# Designing a nanobody against a colicin D immunity domain protein

The target is the colicin D immunity protein domain-containing protein of Pedobacter ginsengisoli.

Target sequence, possibly one domain of the protein: MQMIKVLDKIHLQKYLHLLSLLCSAKIEVAEFEELFMQIKADDEYWRSGMFDQKIAEVLDALFLDIRDY

Starting nanobody, numbered sequentially rather than by an antibody scheme: EVQLVESGGGLVQPGGSLRLSCAASGRTISTYHMGWFRQAPGQEREFVALIFVLDGSTDYSDSAKGRFTISRDNAKNTVYLQMNSLKPEDTGVYFCAAVDYLRPDNWYWGQGTQVTVSS

Computed backbone of the complex, before any changes:
């Protein structure tokens, strides 16, 4: 596994954790949205375009769904 | 701030085994993904193994899969790399790394421990 793929996985973990809490009903949608937006606001890796293109597309789509909900 | 000290490196014959240890201090490793990287002379540092803090899942490089096992002991604040079936290609300096799962731009590295696999 190349270092770039490992970096993407490392930087995804915080988002995957939030999704896991939502999917297991440990947090509600409103709390998920608030935490997601806080974490994304500080995410220089995402902002700098460091994610693989396919991963970035999925994350961008998720962001738009959260913002528009 | 977390400090990391590796140990357990040495000279071993092909087919042999070594267990590397990474003792963490300054902070507990309870919020850190922990990993092992290696660097041979004239080469870039390469990924070997990682253990994710949130679910304990592991990832390995293609060269490490089936031969190496990463584990963590939170009570001892220590991470291990069990290396079996060692090959000359595994020769290099092995570094322990810690990455906070919420702020993964901040990486902490140990000084490294030398592993030499030679006849």
């Amino acid at each position: 596994m190349q270092m770039i793929k490992v970096l993407d996985k490392i930087h995804l973990q915080k988002y995957l954790h939030l999704l896991s809490l939502l999917c297991s009903a440990k947090i509600e949608v409103a709390e998920f949205e608030e935490l997601f937006m806080q974490i994304k606001a500080d995410d220089e890796y995402w902002r700098s375009g460091m994610f693989d293109q396919k991963i970035a597309e999925v994350l961008d789509a998720l962001f738009l769904d959260i913002r528009d909900y | 701030e977390v400090q990391l000290v590796e140990s357990g490196g040495g000279l071993v014959q092909p087919g042999g085994s070594l267990r590397l240890s990474c003792a963490a201090s300054g902070r507990t490793i309870s919020t850190y993904h922990m990993g092992w990287f290696r660097q041979a002379p004239g080469q870039e540092r390469e990924f070997v193994a990682l253990i994710f803090v949130l679910d304990g899942s592991t990832d390995y490089s293609d060269s490490a899969k089936g031969r190496f096992t990463i584990s963590r002991d939170n009570a001892k604040n220590t991470v291990y790399l069990q290396m079996n079936s060692l090959k000359p290609e595994d020769t290099g300096v092995y570094f322990c790394a810690a990455v906070d799962y919420l702020r993964p731009d901040n990486w902490y590295w140990g000084q490294g421990t030398q592993v030499t696999v030679s006849s």

All structures here are computed, and the effect of each substitution is inferred from the predicted interface, not measured.

1. What does L102Y in the nanobody's CDR3 do? It is predicted to impair binding, so the starting design remains the running best. Leu102 only grazes target Lys14 and Ile39, and tyrosine keeps just the faint touch on Lys14. Nanobody Val99 gains contact with target Ile10, while nanobody Leu54 loses target Gln13. The larger ring apparently finds no useful surface.

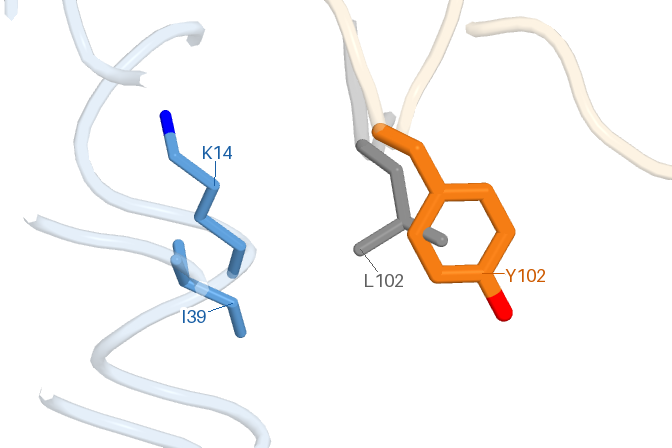
L102Y is shown with the old side chain in gray, the new one in orange, and target Lys14 and Ile39 in blue. Here and below, any dashes link polar atoms that lie close in one sampled model; a bond that most other predictions lack is treated as absent in the text.

2. How do L102F and P104L fare together in CDR3? Predicted binding is much weaker, and neither is kept. Pro104 rests against target His11 in the running best, but the new design cannot be placed reliably on the target. Its contacts are therefore unknown, and the blame cannot be divided.

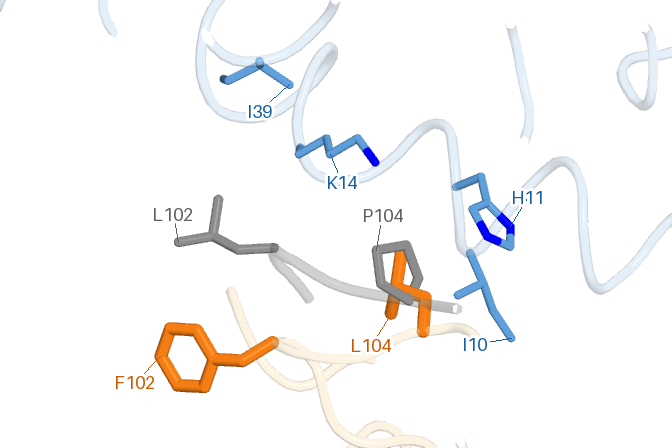
P104L and L102F are shown with target Ile10, His11, Lys14 and Ile39.

3. What happens with W107Q in CDR3? Predicted binding is weaker, so tryptophan stays. Trp107 lies against Leu7 and Ile10 on a target helix, whereas glutamine makes no lasting contact. A smaller, polar side chain probably covers this hydrophobic patch poorly, even though nanobody Pro104 now reaches Ile10.

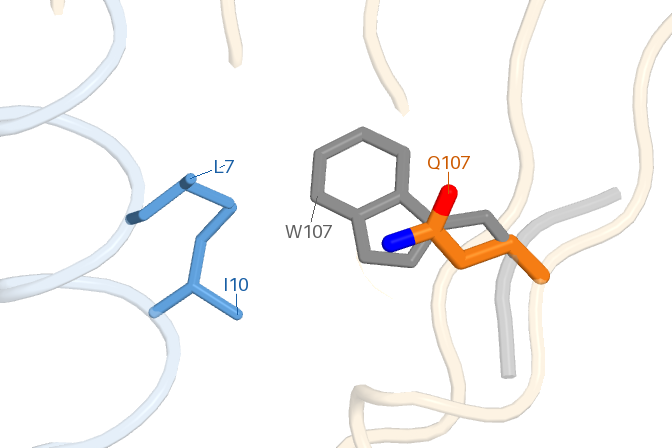
W107Q is shown beside target Leu7 and Ile10.

4. How does L54Q in CDR2 compare? It is predicted to impair binding and is dropped. Leu54 spans target Gln13 and His17, while glutamine meets only His17. Leucine's branched, nonpolar end seems better shaped for this stretch of helix.

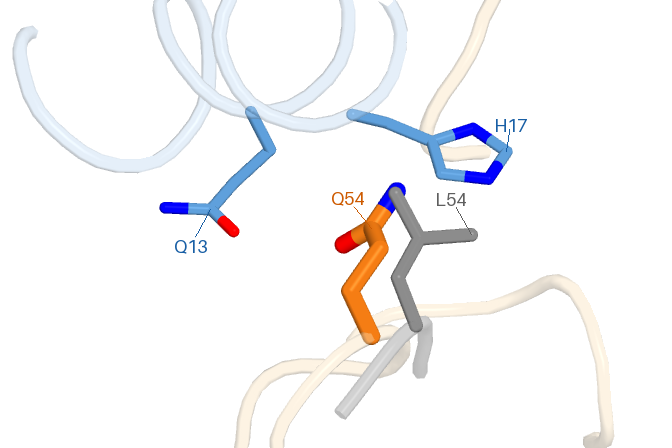
L54Q is shown beside target Gln13 and His17.

5. What comes of F52Y in CDR2? It is predicted to improve binding, and this design becomes the running best. Tyrosine preserves phenylalanine's packing against target Lys9, Ile10 and Gln13, and the gains appear in the nanobody framework. There, Phe47 reaches target Met3, while Asp62 and the backbone of Tyr60 hydrogen-bond to the backbone of target Met1. The added hydroxyl may help indirectly, by shifting how the helix sits.

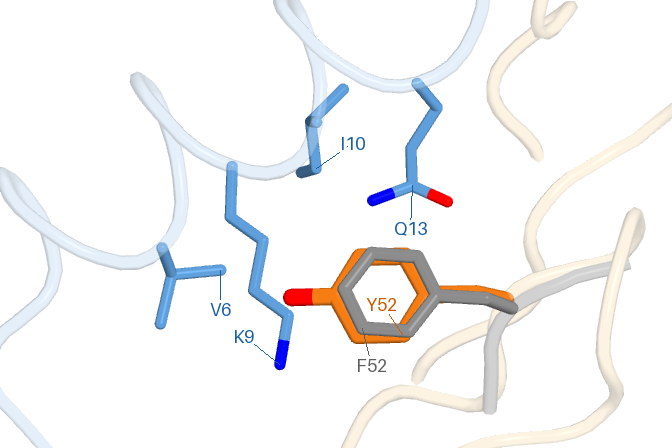
F52Y is shown with target Val6, Lys9, Ile10 and Gln13.

6. With Tyr52 in place, what does L102F do in CDR3? Predicted binding is weaker, and leucine is retained. In the running best, Leu102 now sits against target Ile39, but phenylalanine finds no stable partner. Nanobody Phe47 and Leu54 also lose target Met3 and Gln13 respectively, although nanobody Tyr101 picks up Gln13. As with tyrosine earlier, an aromatic ring seems to fit position 102 poorly.

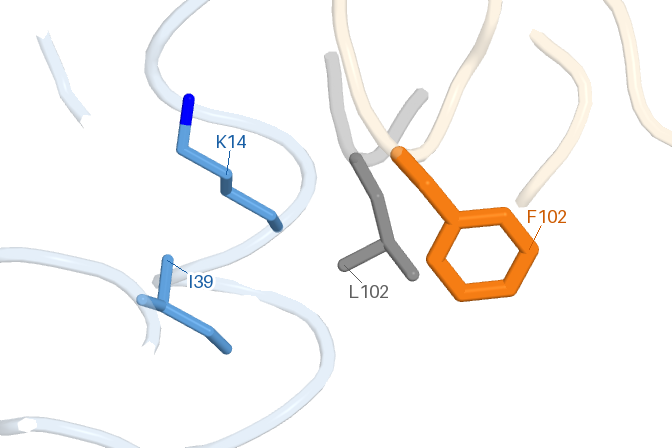
L102F is shown near target Lys14 and Ile39.

7. What is the effect of L50M in CDR2? The substitution is predicted to impair binding and is not carried forward. Methionine keeps leucine's contact with target Ile10 and adds target Val6. Nanobody His33 and Phe47 gain target Ile10 and Met1 respectively, while nanobody Leu102 leaves target Ile39. These changes, mostly gains, do not readily explain the result.

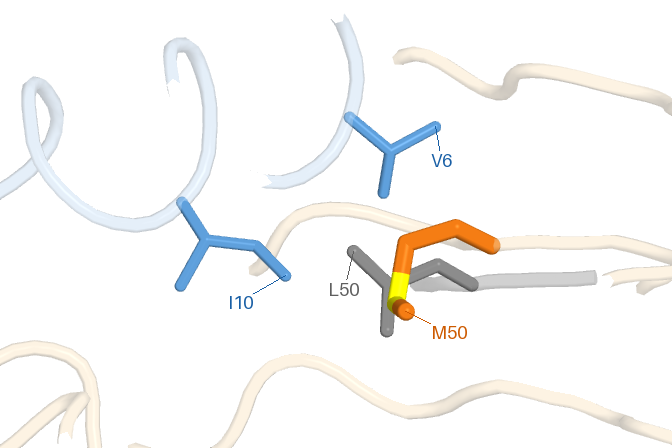
L50M is shown beside target Val6 and Ile10.

8. How does Y101K in CDR3 fare? Predicted binding is weaker, leaving the running best unchanged. Tyr101 lies against target Lys14 and His17, whereas lysine only brushes Lys14, and nanobody Leu102 again loses target Ile39. Reduced packing is a likely cause, perhaps compounded by placing a positive charge near another.

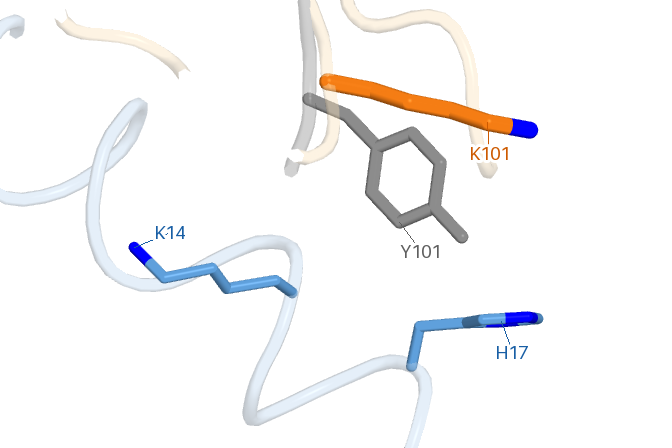
Y101K is shown with target Lys14 and His17.

9. What if L54A in CDR2 is combined with W107Y in CDR3? The pair is predicted to impair binding severely and is discarded. In the running best, Leu54 covers target Gln13 and His17, and Trp107 covers target Met3, Leu7 and Ile10. Shrinking both may remove too much packing surface, but no dependable model of the new complex emerges to confirm this.

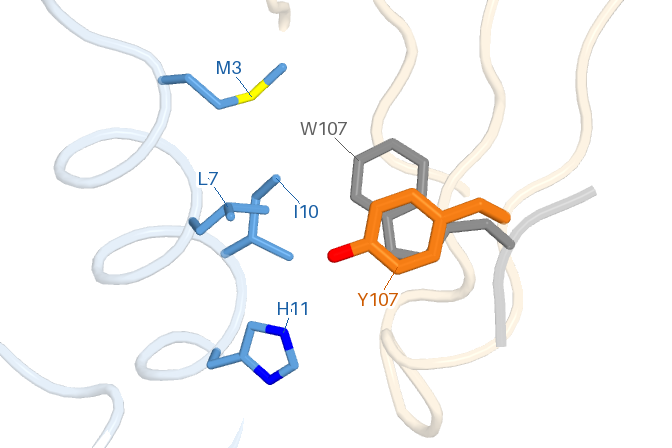
W107Y is shown with target Met3, Leu7, Ile10 and His11.

10. What do V99I and Y101L do together in CDR3? Predicted binding is stronger, and both join the running best. Val99 only skims target Ile10, whereas the larger isoleucine settles against it. Leu101 exchanges tyrosine's contacts with target Lys14 and His17 for target Gln13. Nanobody Pro104 gains Lys14, while nanobody Leu102 loses target Ile39. Fuller coverage of Ile10 is a plausible benefit, though neither substitution is tested alone.

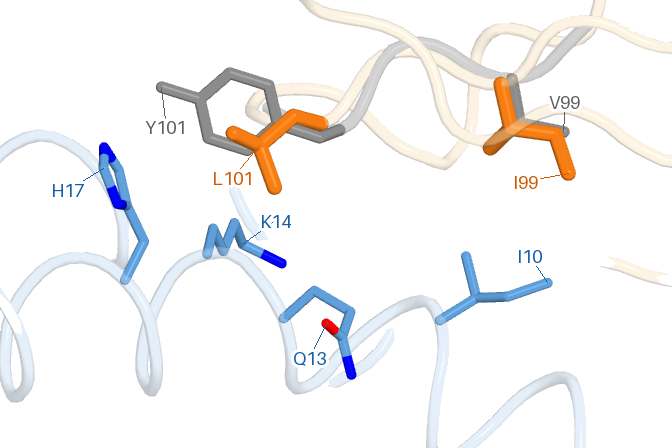
Y101L and V99I are shown with target Ile10, Gln13, Lys14 and His17.

11. What follows from Y52R in CDR2 with L101Y in CDR3? Predicted binding is far weaker, so neither is adopted. The design gives up the Tyr52 ring that lies across target Lys9, Ile10 and Gln13, along with the leucine touching Gln13. Arginine might be repelled by Lys9, but the modelled arrangement is too uncertain to tell.

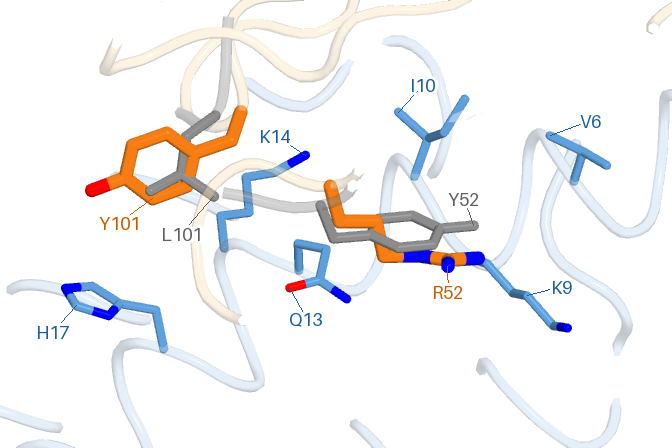
Y52R and L101Y are shown with target Val6, Lys9, Ile10, Gln13, Lys14 and His17.

12. How does L101I in CDR3 compare? It is predicted to impair binding, and Leu101 stays. Isoleucine keeps the contact with target Gln13 and adds target Lys14. However, nanobody Pro104 loses Lys14, and a salt bridge between nanobody Arg103 and target Asp42 disappears. Branching closer to the backbone may disturb the rest of the loop.

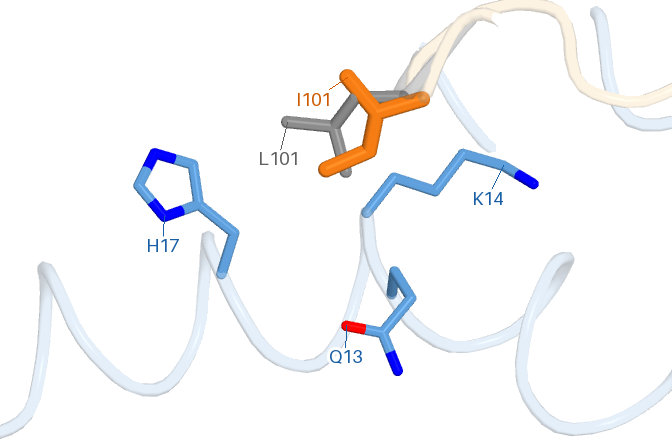
L101I is shown beside target Gln13, Lys14 and His17.

13. What happens when Y52N in CDR2 accompanies L102R in CDR3? Together they are predicted to impair binding greatly, and the running best stands. Asparagine lacks the broad ring that covers target Lys9, Ile10 and Gln13, while arginine puts a positive charge where leucine grazes target Lys14 and Ile39. Either could matter, as the prediction settles on no trustworthy binding position.

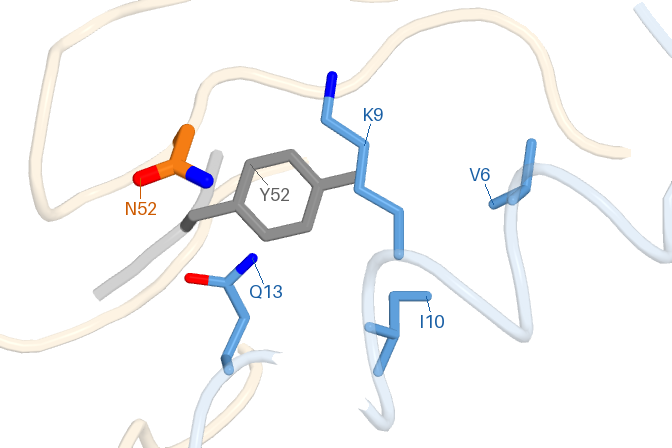
Y52N is shown with target Val6, Lys9, Ile10 and Gln13.

14. What does P104S do in CDR3? It is predicted to improve binding and enters the running best. Proline simply rests against target His11 and Lys14, whereas serine hydrogen-bonds to both and still lies against His11. Neighbouring nanobody Asp105 now touches target Glu44 and hydrogen-bonds to its backbone, despite approaching the like charge of target Asp43. A small hydroxyl side chain seems to suit this polar spot, and removing proline may let the loop adjust.

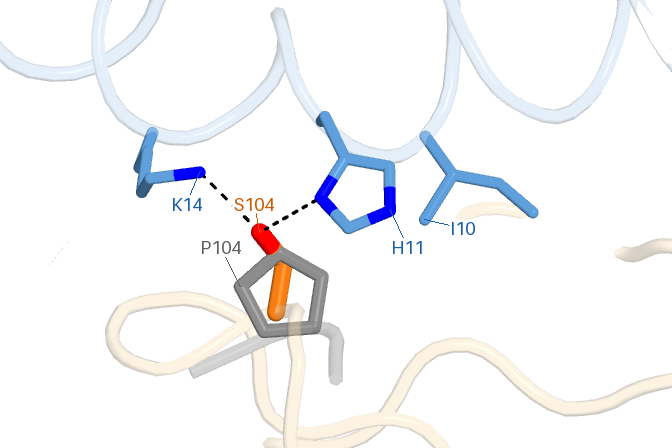
P104S is shown beside target Ile10, His11 and Lys14.

15. How do D59Y in CDR2 and S104M in CDR3 fare as a pair? Predicted binding is much weaker, and both are dropped. Asp59 touches target Met1 and forms a salt bridge with target Lys9, which neutral tyrosine cannot reproduce. Methionine lacks serine's hydroxyl for bonding near target His11 and Lys14. Both losses are plausible causes, though the new complex is too uncertain to inspect.

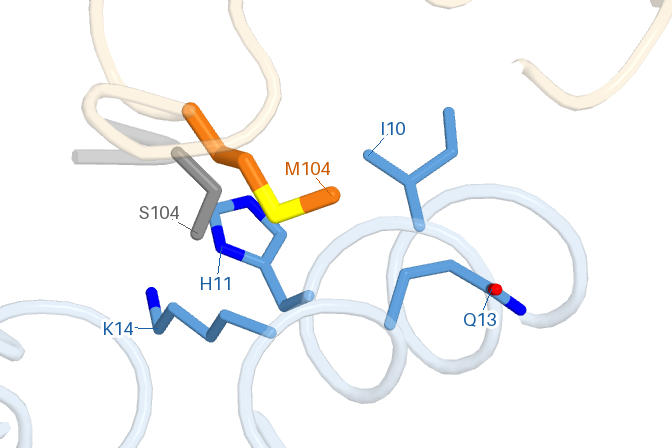
S104M is shown with target Ile10, His11, Gln13 and Lys14.

16. What comes of Y52D in CDR2 with R103Y in CDR3? This design is predicted to impair binding and is set aside. Asp52 hydrogen-bonds to target Gln13 but loses the ring's packing there and on target Lys9 and Ile10. Tyr103 still touches target Asp42, but without arginine's salt bridge. Each exchange could contribute.

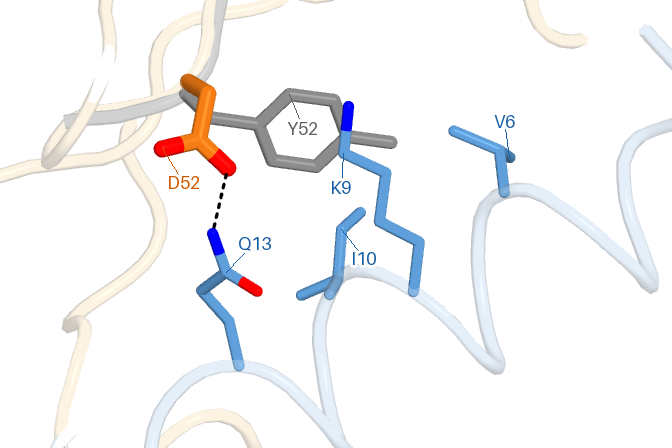
Y52D is shown with target Val6, Lys9, Ile10 and Gln13.

17. What about Y52L in CDR2 with L101V in CDR3? Predicted binding is weaker, so neither is kept. Leu52 retains target Gln13 but no longer reaches target Lys9 or Ile10. Val101 loses Gln13 and only skims target Lys14, and nanobody Leu54 also slips off Gln13. Hydrophobic character alone appears insufficient when the side chains are shorter.

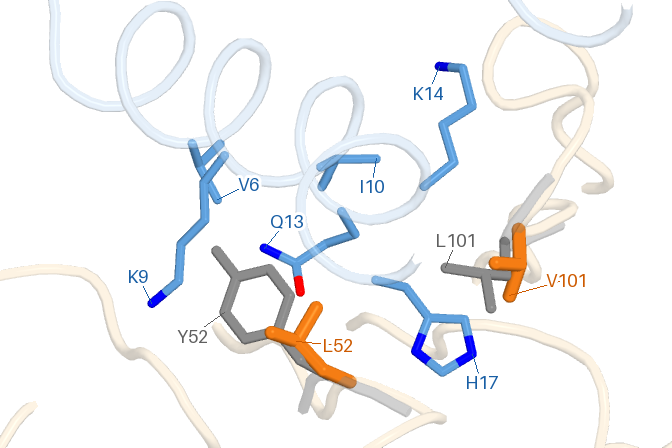
Y52L and L101V are shown with target Val6, Lys9, Ile10, Gln13, Lys14 and His17.

18. What is the effect of L54A in CDR2 with D105E in CDR3? The combination is predicted to impair binding and is not retained. Alanine loses leucine's hold on target Gln13 and His17, though nanobody Leu101 picks up His17. Glu105 stays against target Glu44 and near the negative charge of target Asp43, but its hydrogen bond moves to the backbone of target Tyr45. The lost packing may matter, but the two effects cannot be separated.

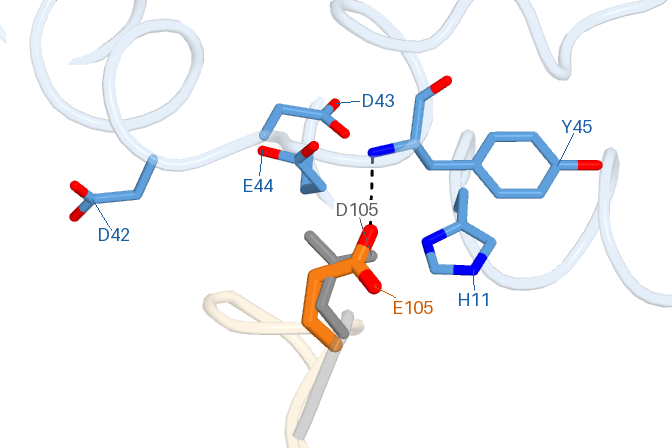
D105E is shown with target His11, Asp42, Asp43, Glu44 and Tyr45.

19. How does S104N in CDR3 compare? Predicted binding is far weaker, and serine stays. Asparagine touches target Ile10 and His11 and keeps the hydrogen bond to target Lys14, but loses the one to His11. Nanobody Asp105 loses its bond to target Glu44 and moves away from target Asp43, while nanobody Leu101 leaves target Gln13. New packing by nanobody Asp59 on target Lys9 and nanobody Trp107 on target Met3 does not compensate. The larger amide may push the loop out of position.

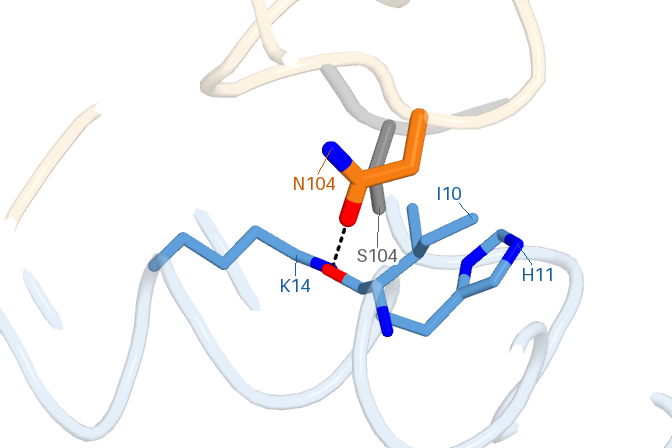
S104N is shown beside target Ile10, His11 and Lys14.

The best design overall is design 14, which carries F52Y, V99I, Y101L and P104S. Its predicted binding is much stronger than the starting nanobody's, and its interface is modelled with confidence.

Final sequence: EVQLVESGGGLVQPGGSLRLSCAASGRTISTYHMGWFRQAPGQEREFVALIYVLDGSTDYSDSAKGRFTISRDNAKNTVYLQMNSLKPEDTGVYFCAAIDLLRSDNWYWGQGTQVTVSS

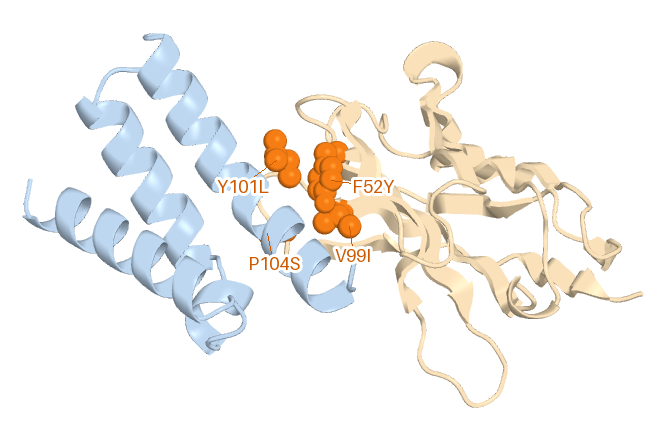
The whole final complex is shown with the target in pale blue, the nanobody in pale orange, and side chains that differ from the start as orange spheres.

What does this target want from a binder? The predictions favor hydrophobic cover for its Met3, Val6, Leu7 and Ile10, supplied by nanobody Phe37, Phe47, Leu50, Ile99 and Trp107. They also favor an aromatic ring at nanobody position 52, preferably tyrosine, across target Lys9, Ile10 and Gln13. Further along the helix, leucines at nanobody positions 54 and 101 suit the surface around target Gln13 and His17.

Around this core, the favored design makes polar contacts. Nanobody Asp59 pairs with target Lys9, nanobody Arg103 pairs with target Asp42, and the nanobody's small Ser104 hydrogen-bonds to target His11 and Lys14. Nanobody Tyr60 and Asp62 hold the target backbone at Met1, and nanobody Asp105 holds it at Glu44. Of these polar positions, only 104 is tested on its own.

On the nanobody, the predictions disfavor aromatic rings at 102, glutamine at 54 or 107, methionine at 50, lysine or isoleucine at 101, and asparagine at 104. Designs that remove the ring at 52 or put a large hydrophobic residue at 104 also do worse, though always alongside another substitution.